Side-chain changes in a minibinder against Bgt-50236

This site on Bgt-50236, from the powdery mildew fungus Blumeria graminis, poses a mixed chemical problem. A binder must cover a helix bearing both nonpolar and charged side chains while accommodating the acidic groups and backbone of the neighboring loops. All structures and binding outcomes here are computed, and none is measured.

Target sequence: MKFSIISGASTLYCILAPVQAFVIPPVRALLPAILPAPLPVPDPDREFRFHCPNGPIYSKAQVTEKALTARAIMQFNRIDDDFPNVFTSLNYNIPGELWYYPMAEGPGPHDFVIFNTQTRIVGAVSRTHHGNGPDIIEPCQFAYLA

Starting minibinder, 76 residues in four helices: NFAGMFLTDEEYAQFMQQIPEDFMKEAAKLRAEWEADPDPNSKAAKAEYKRKMKKAIQKMSKQQADLMEAKKAQNQ

Predicted starting complex, target first:
């Protein structure tokens, strides 16, 4: 789907979901935003682990288990689940839509695996709640094992 | 495709081929039990189906992750 919507009829919220503008004057070229450098994505053929800001360390197997769980929930058990959900908070060096799923259940600050539509492990993040402020999303650092 | 995750038909088929047959049998059984509930649209019936299906999914995902670790150990 596309358009140009139609800006004769502005349905701006549709731009995020299906992507798109047209009977409408030519879309002005948008100035490119200055984007932060993308975060590195681990090589799926190597053994790695994530070191998250509050101390936890997750192996490749641990994050893979959660990504597989998330993918299966989307296929077989989608009723009323908050997760997995689309992840847009950080820019990773991989194309395509990203998803996140909690590493543990329960309230409070959470660590999450980031994965794509092919179940590739893209990253991990920590979400920290600051009282009356917005949540802070910080990437976990990966390291390869020898 | 399902809402929130845009899979092509090919990606969906590849994912489904990775799912163990014993899990597919359990998933079908759980779906049939839910559909046989006297009031399947009730909150209680939906919650029980979700609970059982989530447990089955978690078990499958653990088994697949353990198999990956065991295969890696064999190659060392």

Each variant is made from and compared with the reference, the best design so far, which is initially the starting sequence.

S61E, in the binder's fourth helix, is predicted to bind worse. Ser61 lies against target Leu68 and Thr69 and hydrogen-bonds to both the side chain and backbone of Thr69. With glutamate there is no reliable model of the complex. Probably the longer, charged group cannot reproduce that close polar fit.

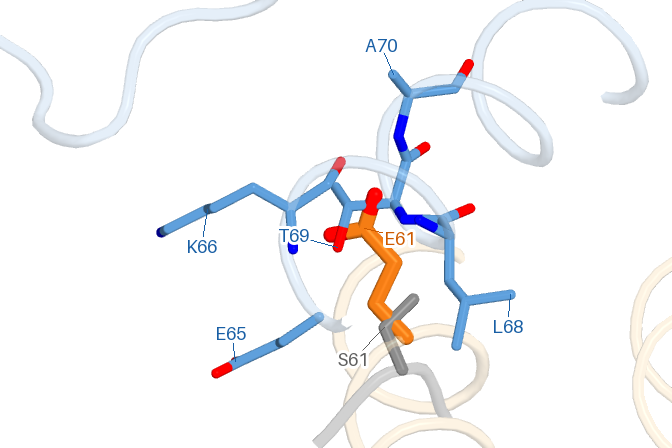
S61E is overlaid on the reference pose near target Leu68 and Thr69, with the old side chain gray, the new one orange and target residues blue. Here and below, any dashes link polar atoms that lie close in one sampled model; only those that persist from model to model count as bonds in the text.

I57Y, one turn earlier, is computed to be strongly unfavorable. Ile57 rests on target Thr69, Ala72 and Ile73, whereas the tyrosine variant cannot be placed with confidence. A long ring with a hydroxyl tip may simply not fit between the helices.

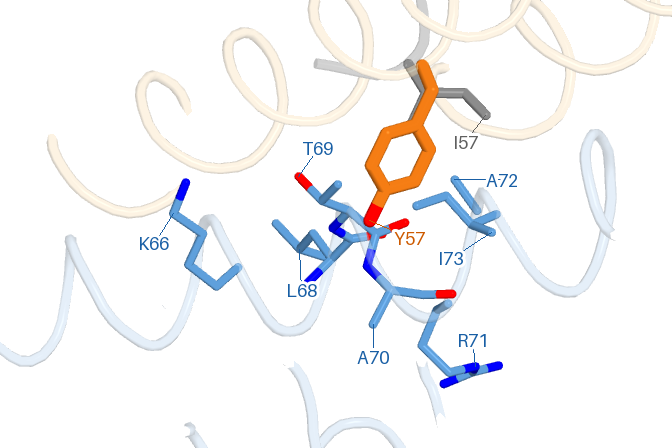
I57Y is overlaid on the reference pose beside target Thr69, Ala72 and Ile73.

With K50E, also in helix 4, predicted binding is greatly reduced. Lys50 forms a salt bridge with target Asp81 and hydrogen bonds with Asn77 and the Ile79 backbone. The variant's pose is uncertain, but reversing the charge beside this acidic loop likely turns attraction into repulsion.

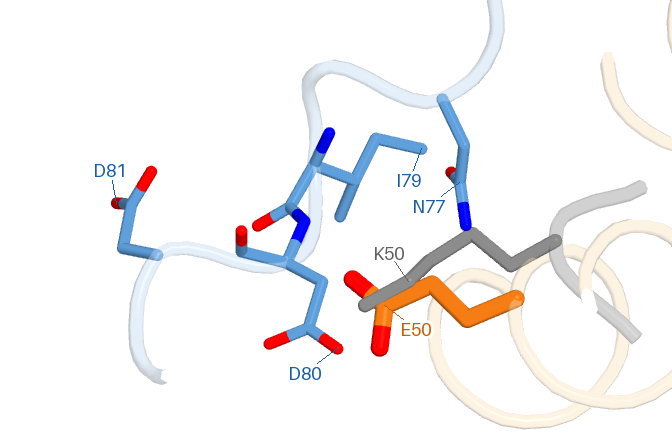
K50E is shown with target Asn77, Ile79, Asp80 and Asp81.

F6I, in helix 1, is predicted to bind much better. Phe6 has no consistent target contact, and isoleucine only grazes target Glu97 and Thr117. Elsewhere, binder Phe2, Glu11 and Met16 gain contacts with target Arg71, Gln118 and Gln75, respectively. Isoleucine's own contacts hardly explain so large a gain, so perhaps removing the ring lets this part of the binder settle. F6I is carried forward.

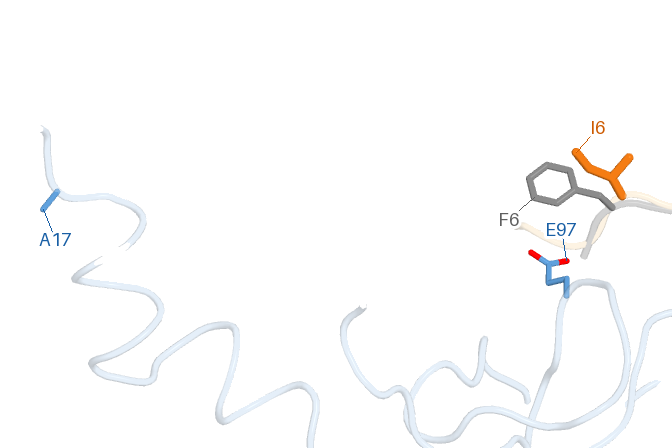
F6I is shown with target Ala17 and Glu97.

A65Y is predicted to destabilize the complex severely. Binder Ala65, in helix 4, sits against target Glu65, and no dependable pose emerges with tyrosine. The likely reason is that a space suited to a methyl group cannot take a ring.

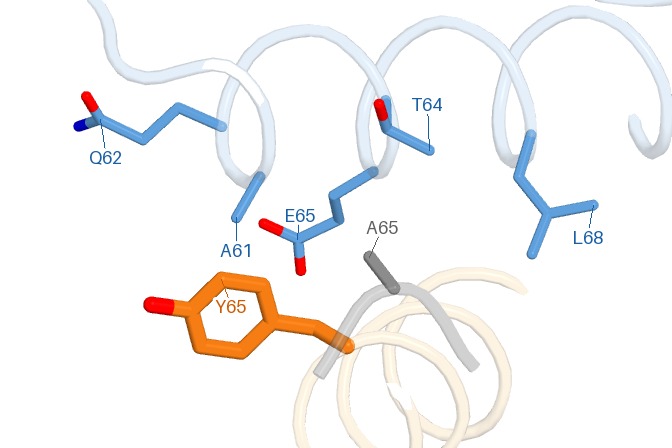
A65Y is shown with target Ala61, Thr64, Glu65 and Leu68.

For K62M, in the same helix, predicted binding is sharply reduced. Lys62 lies against target Glu65, which methionine scarcely reaches, and binder Phe2 loses contact with target Arg71 and Met74. A positive charge near the glutamate may matter, even without a modelled salt bridge.

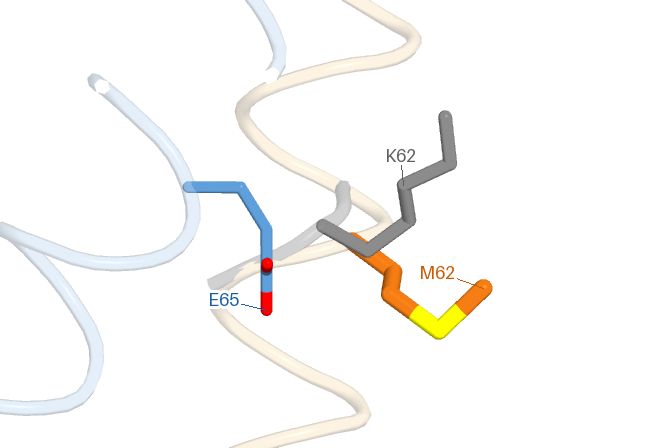
K62M is shown beside target Glu65.

K62R leaves predicted binding essentially unchanged. Arginine keeps the contact with target Glu65, which, taken with the methionine result, suggests that either long, positive side chain will serve. The reference retains lysine.

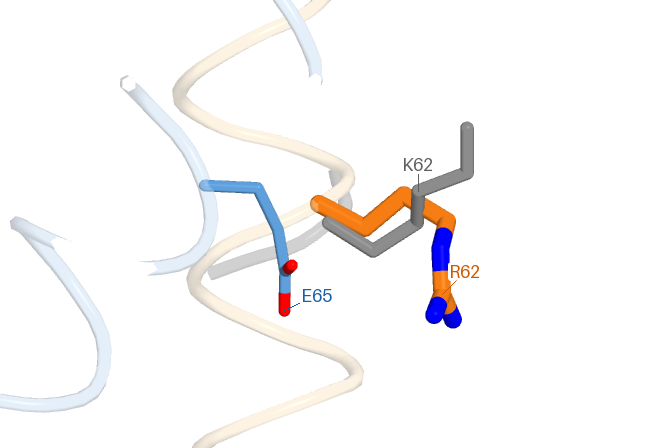
K62R is shown beside target Glu65.

L7F, in the loop after helix 1, is computed to be favorable. Leucine contacts target Thr117, while phenylalanine also reaches Arg71 and Met74. The neighbors rearrange: binder Ile6 takes over from Met5 on target Met74 and Trp99, binder Glu11 meets target Thr117, and binder Phe2 leaves target Arg71. The broader ring seems to cover this patch more fully. The reference is now F6I+L7F.

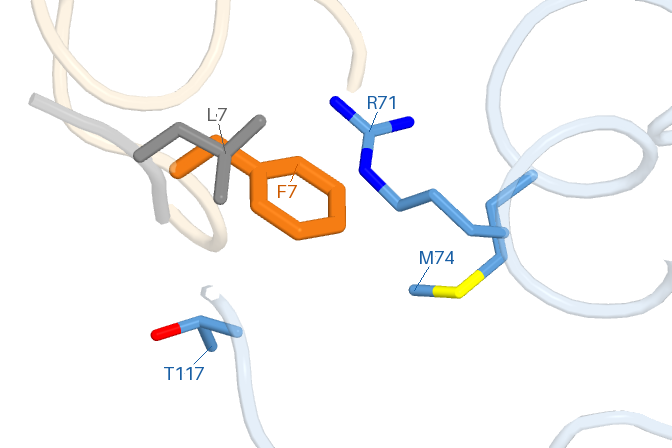
L7F is shown with target Arg71, Met74 and Thr117.

F23W, in helix 3, is predicted to bind far worse. Phe23 belongs to a cluster of binder side chains around target Phe76, and with tryptophan the docking becomes uncertain. The larger indole probably overfills that cluster.

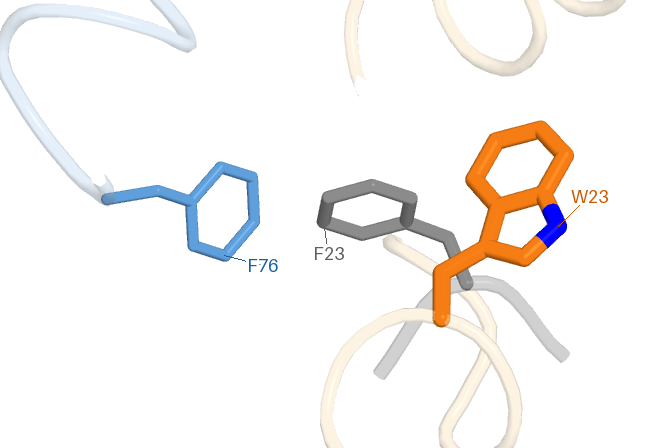
F23W is shown beside target Phe76.

F23M is computed to be highly unfavorable. Methionine still touches target Phe76, and binder Ala27 and Ile57 now do too, but binder Phe15 loses that contact and Ser61 parts from target Leu68. Together, the two substitutions suggest that the size and shape of a phenyl ring organize this pocket.

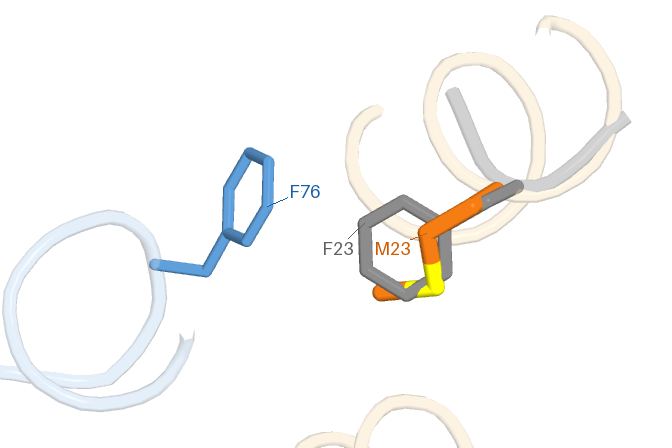
F23M is shown beside target Phe76.

With Y49G, in helix 4, predicted binding is greatly reduced. Tyr49 hydrogen-bonds to the backbone of target Phe76 and leans on Ile79. Glycine has no side chain for either job and may also loosen the helix, which would explain why no trustworthy pose is found.

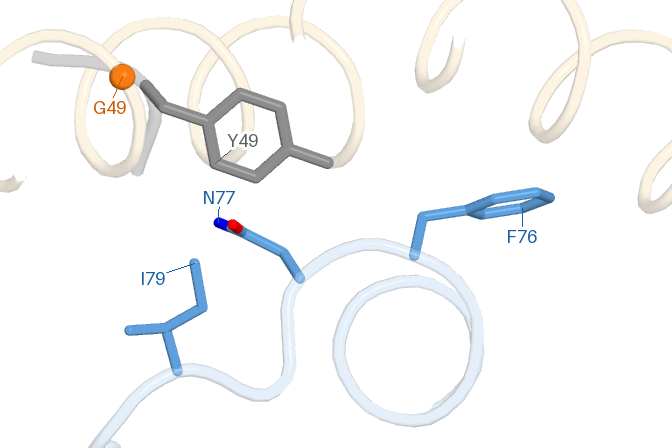
Y49G is overlaid on the reference pose near target Phe76, Asn77 and Ile79.

E69D, toward the end of helix 4, is computed to be about neutral. Both side chains put a negative charge near target Glu47, so shortening presumably leaves any repulsion in place. The reference keeps Glu69.

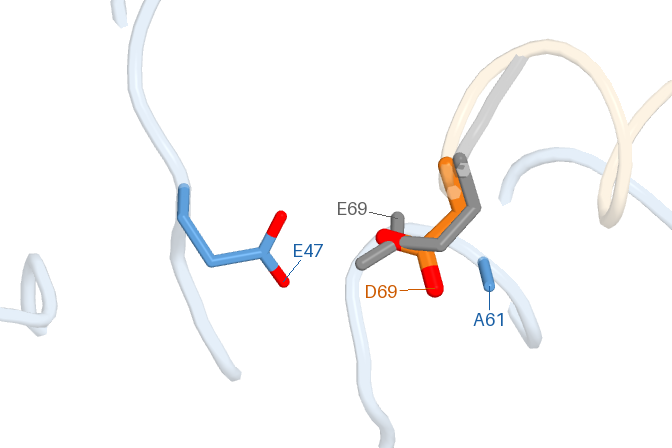
E69D is shown with target Glu47 and Ala61.

K46W, early in helix 4, is predicted to destabilize the complex substantially. Lys46 rests on target Ile79, whereas tryptophan meets Arg78 and the pose shifts. Binder Met53 gains target Ile79 and binder Lys54 pairs with target Asp80, but binder Ile6 leaves target Met74 and Trp99, and Phe7 leaves target Arg71. The new loop contacts apparently do not repay those losses.

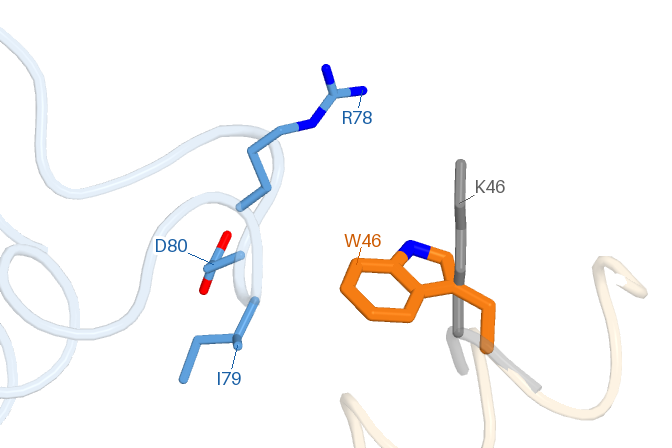
K46W is shown with target Arg78, Ile79 and Asp80.

After Q58E, in the middle of helix 4, predicted binding is roughly unchanged. A hydrogen bond to target Glu105 gives way to a close approach of like charges. That looks costly, so the contacts do not explain the tolerance. The reference keeps Gln58.

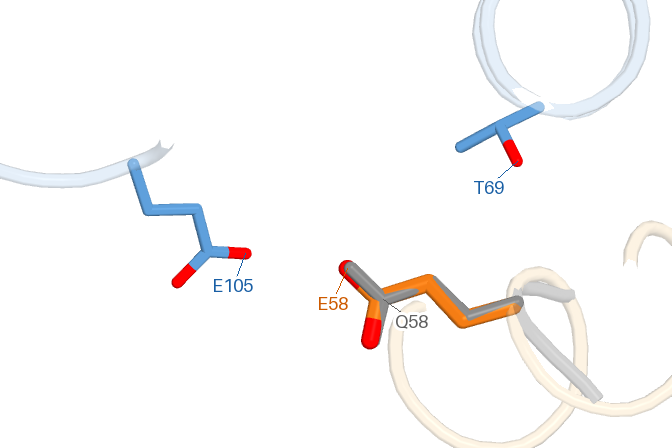
Q58E is shown with target Thr69 and Glu105.

Y49R is predicted to bind much worse. Tyrosine's hold on the target Phe76 backbone and Ile79 gives way to a poorly defined complex. Arginine can donate hydrogen bonds, so this result and the glycine one suggest a need for a rigid ring that both packs and positions the donor.

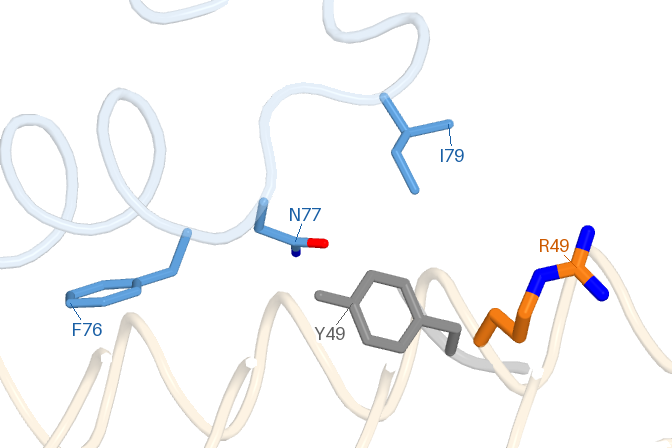
Y49R is overlaid on the reference pose near target Phe76, Asn77 and Ile79.

F15L, in helix 2, is computed to be very unfavorable. Phe15 spans target Arg71, Ala72, Gln75 and Phe76, while the leucine variant has no convincing placement. Leucine is nonpolar too, but probably lacks the reach and flat face to cover that stretch.

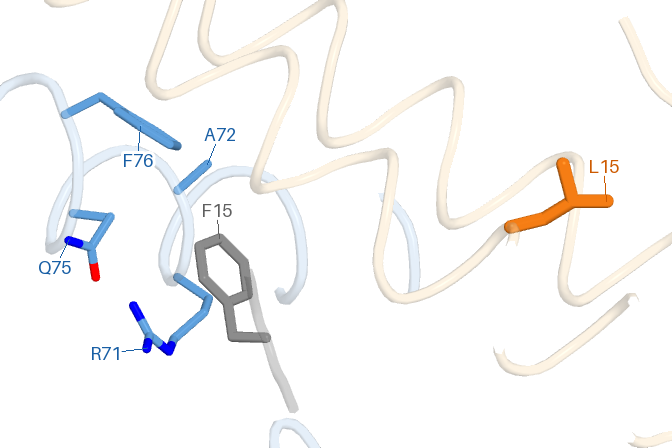
F15L is overlaid on the reference pose with target Arg71, Ala72, Gln75 and Phe76.

With F15Y, predicted binding is steeply reduced. The ring that lay along the target helix is retained, yet the pose is again unreliable. The added hydroxyl may clash or be buried without a partner, suggesting a close fit around phenylalanine.

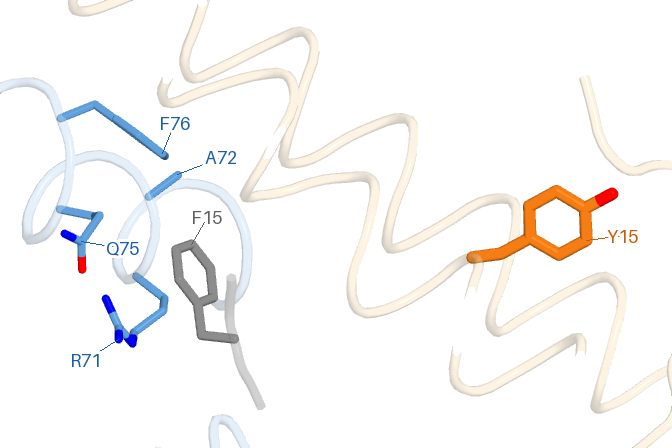
F15Y is overlaid on the reference pose with target Arg71, Ala72, Gln75 and Phe76.

K54M, in helix 4, is predicted to stabilize the complex. Lysine's salt bridge with target Glu105 is exchanged for nonpolar contact with Ile73. Binder Phe15 and Met60 also gain target Leu68, while binder Met16 loses target Gln75. Covering the isoleucine is plausibly worth more than an ion pair that competes with water. K54M joins the reference.

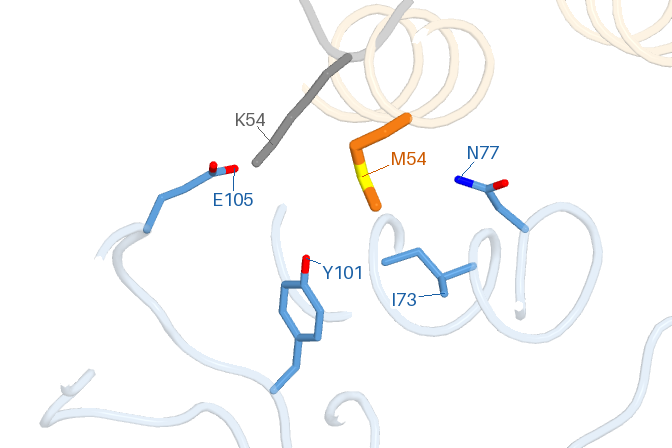
K54M is shown with target Ile73, Asn77, Tyr101 and Glu105.

The best design overall is F6I+L7F+K54M, which is predicted to bind far better than the start and has a confidently modelled interface.

Final sequence: NFAGMIFTDEEYAQFMQQIPEDFMKEAAKLRAEWEADPDPNSKAAKAEYKRKMMKAIQKMSKQQADLMEAKKAQNQ

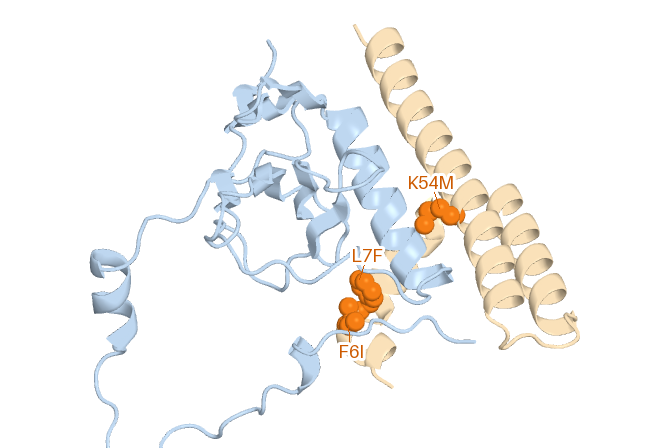
The whole final complex shows the target in pale blue and the binder in pale orange, with the F6I+L7F+K54M side chains as orange spheres.

The predictions favor closely fitted nonpolar cover along the target helix from Leu68 to Phe76. On the binder, that means phenylalanine at 15 and 23 around target Phe76, and methionine at 54 and isoleucine at 57 over target Ile73. Isoleucine at 6 and phenylalanine at 7 extend the cover across target Met74, Trp99 and Thr117. Where the helices run close, the small binder residues Ser61 and Ala65 are preferred.

Around this core, the models favor binder Tyr49 for the target Phe76 backbone, Lys50 opposite target Asp81, and lysine or arginine at 62 beside target Glu65. Binder positions 58 and 69 tolerate the similarly shaped replacements tried. The things to avoid on the binder are large aromatics at 46, 57 or 65, acids at 50 or 61, loss of the positive charge at 62, and replacement of the aromatics at 15, 23 and 49, where even an added hydroxyl at 15 is predicted to be costly.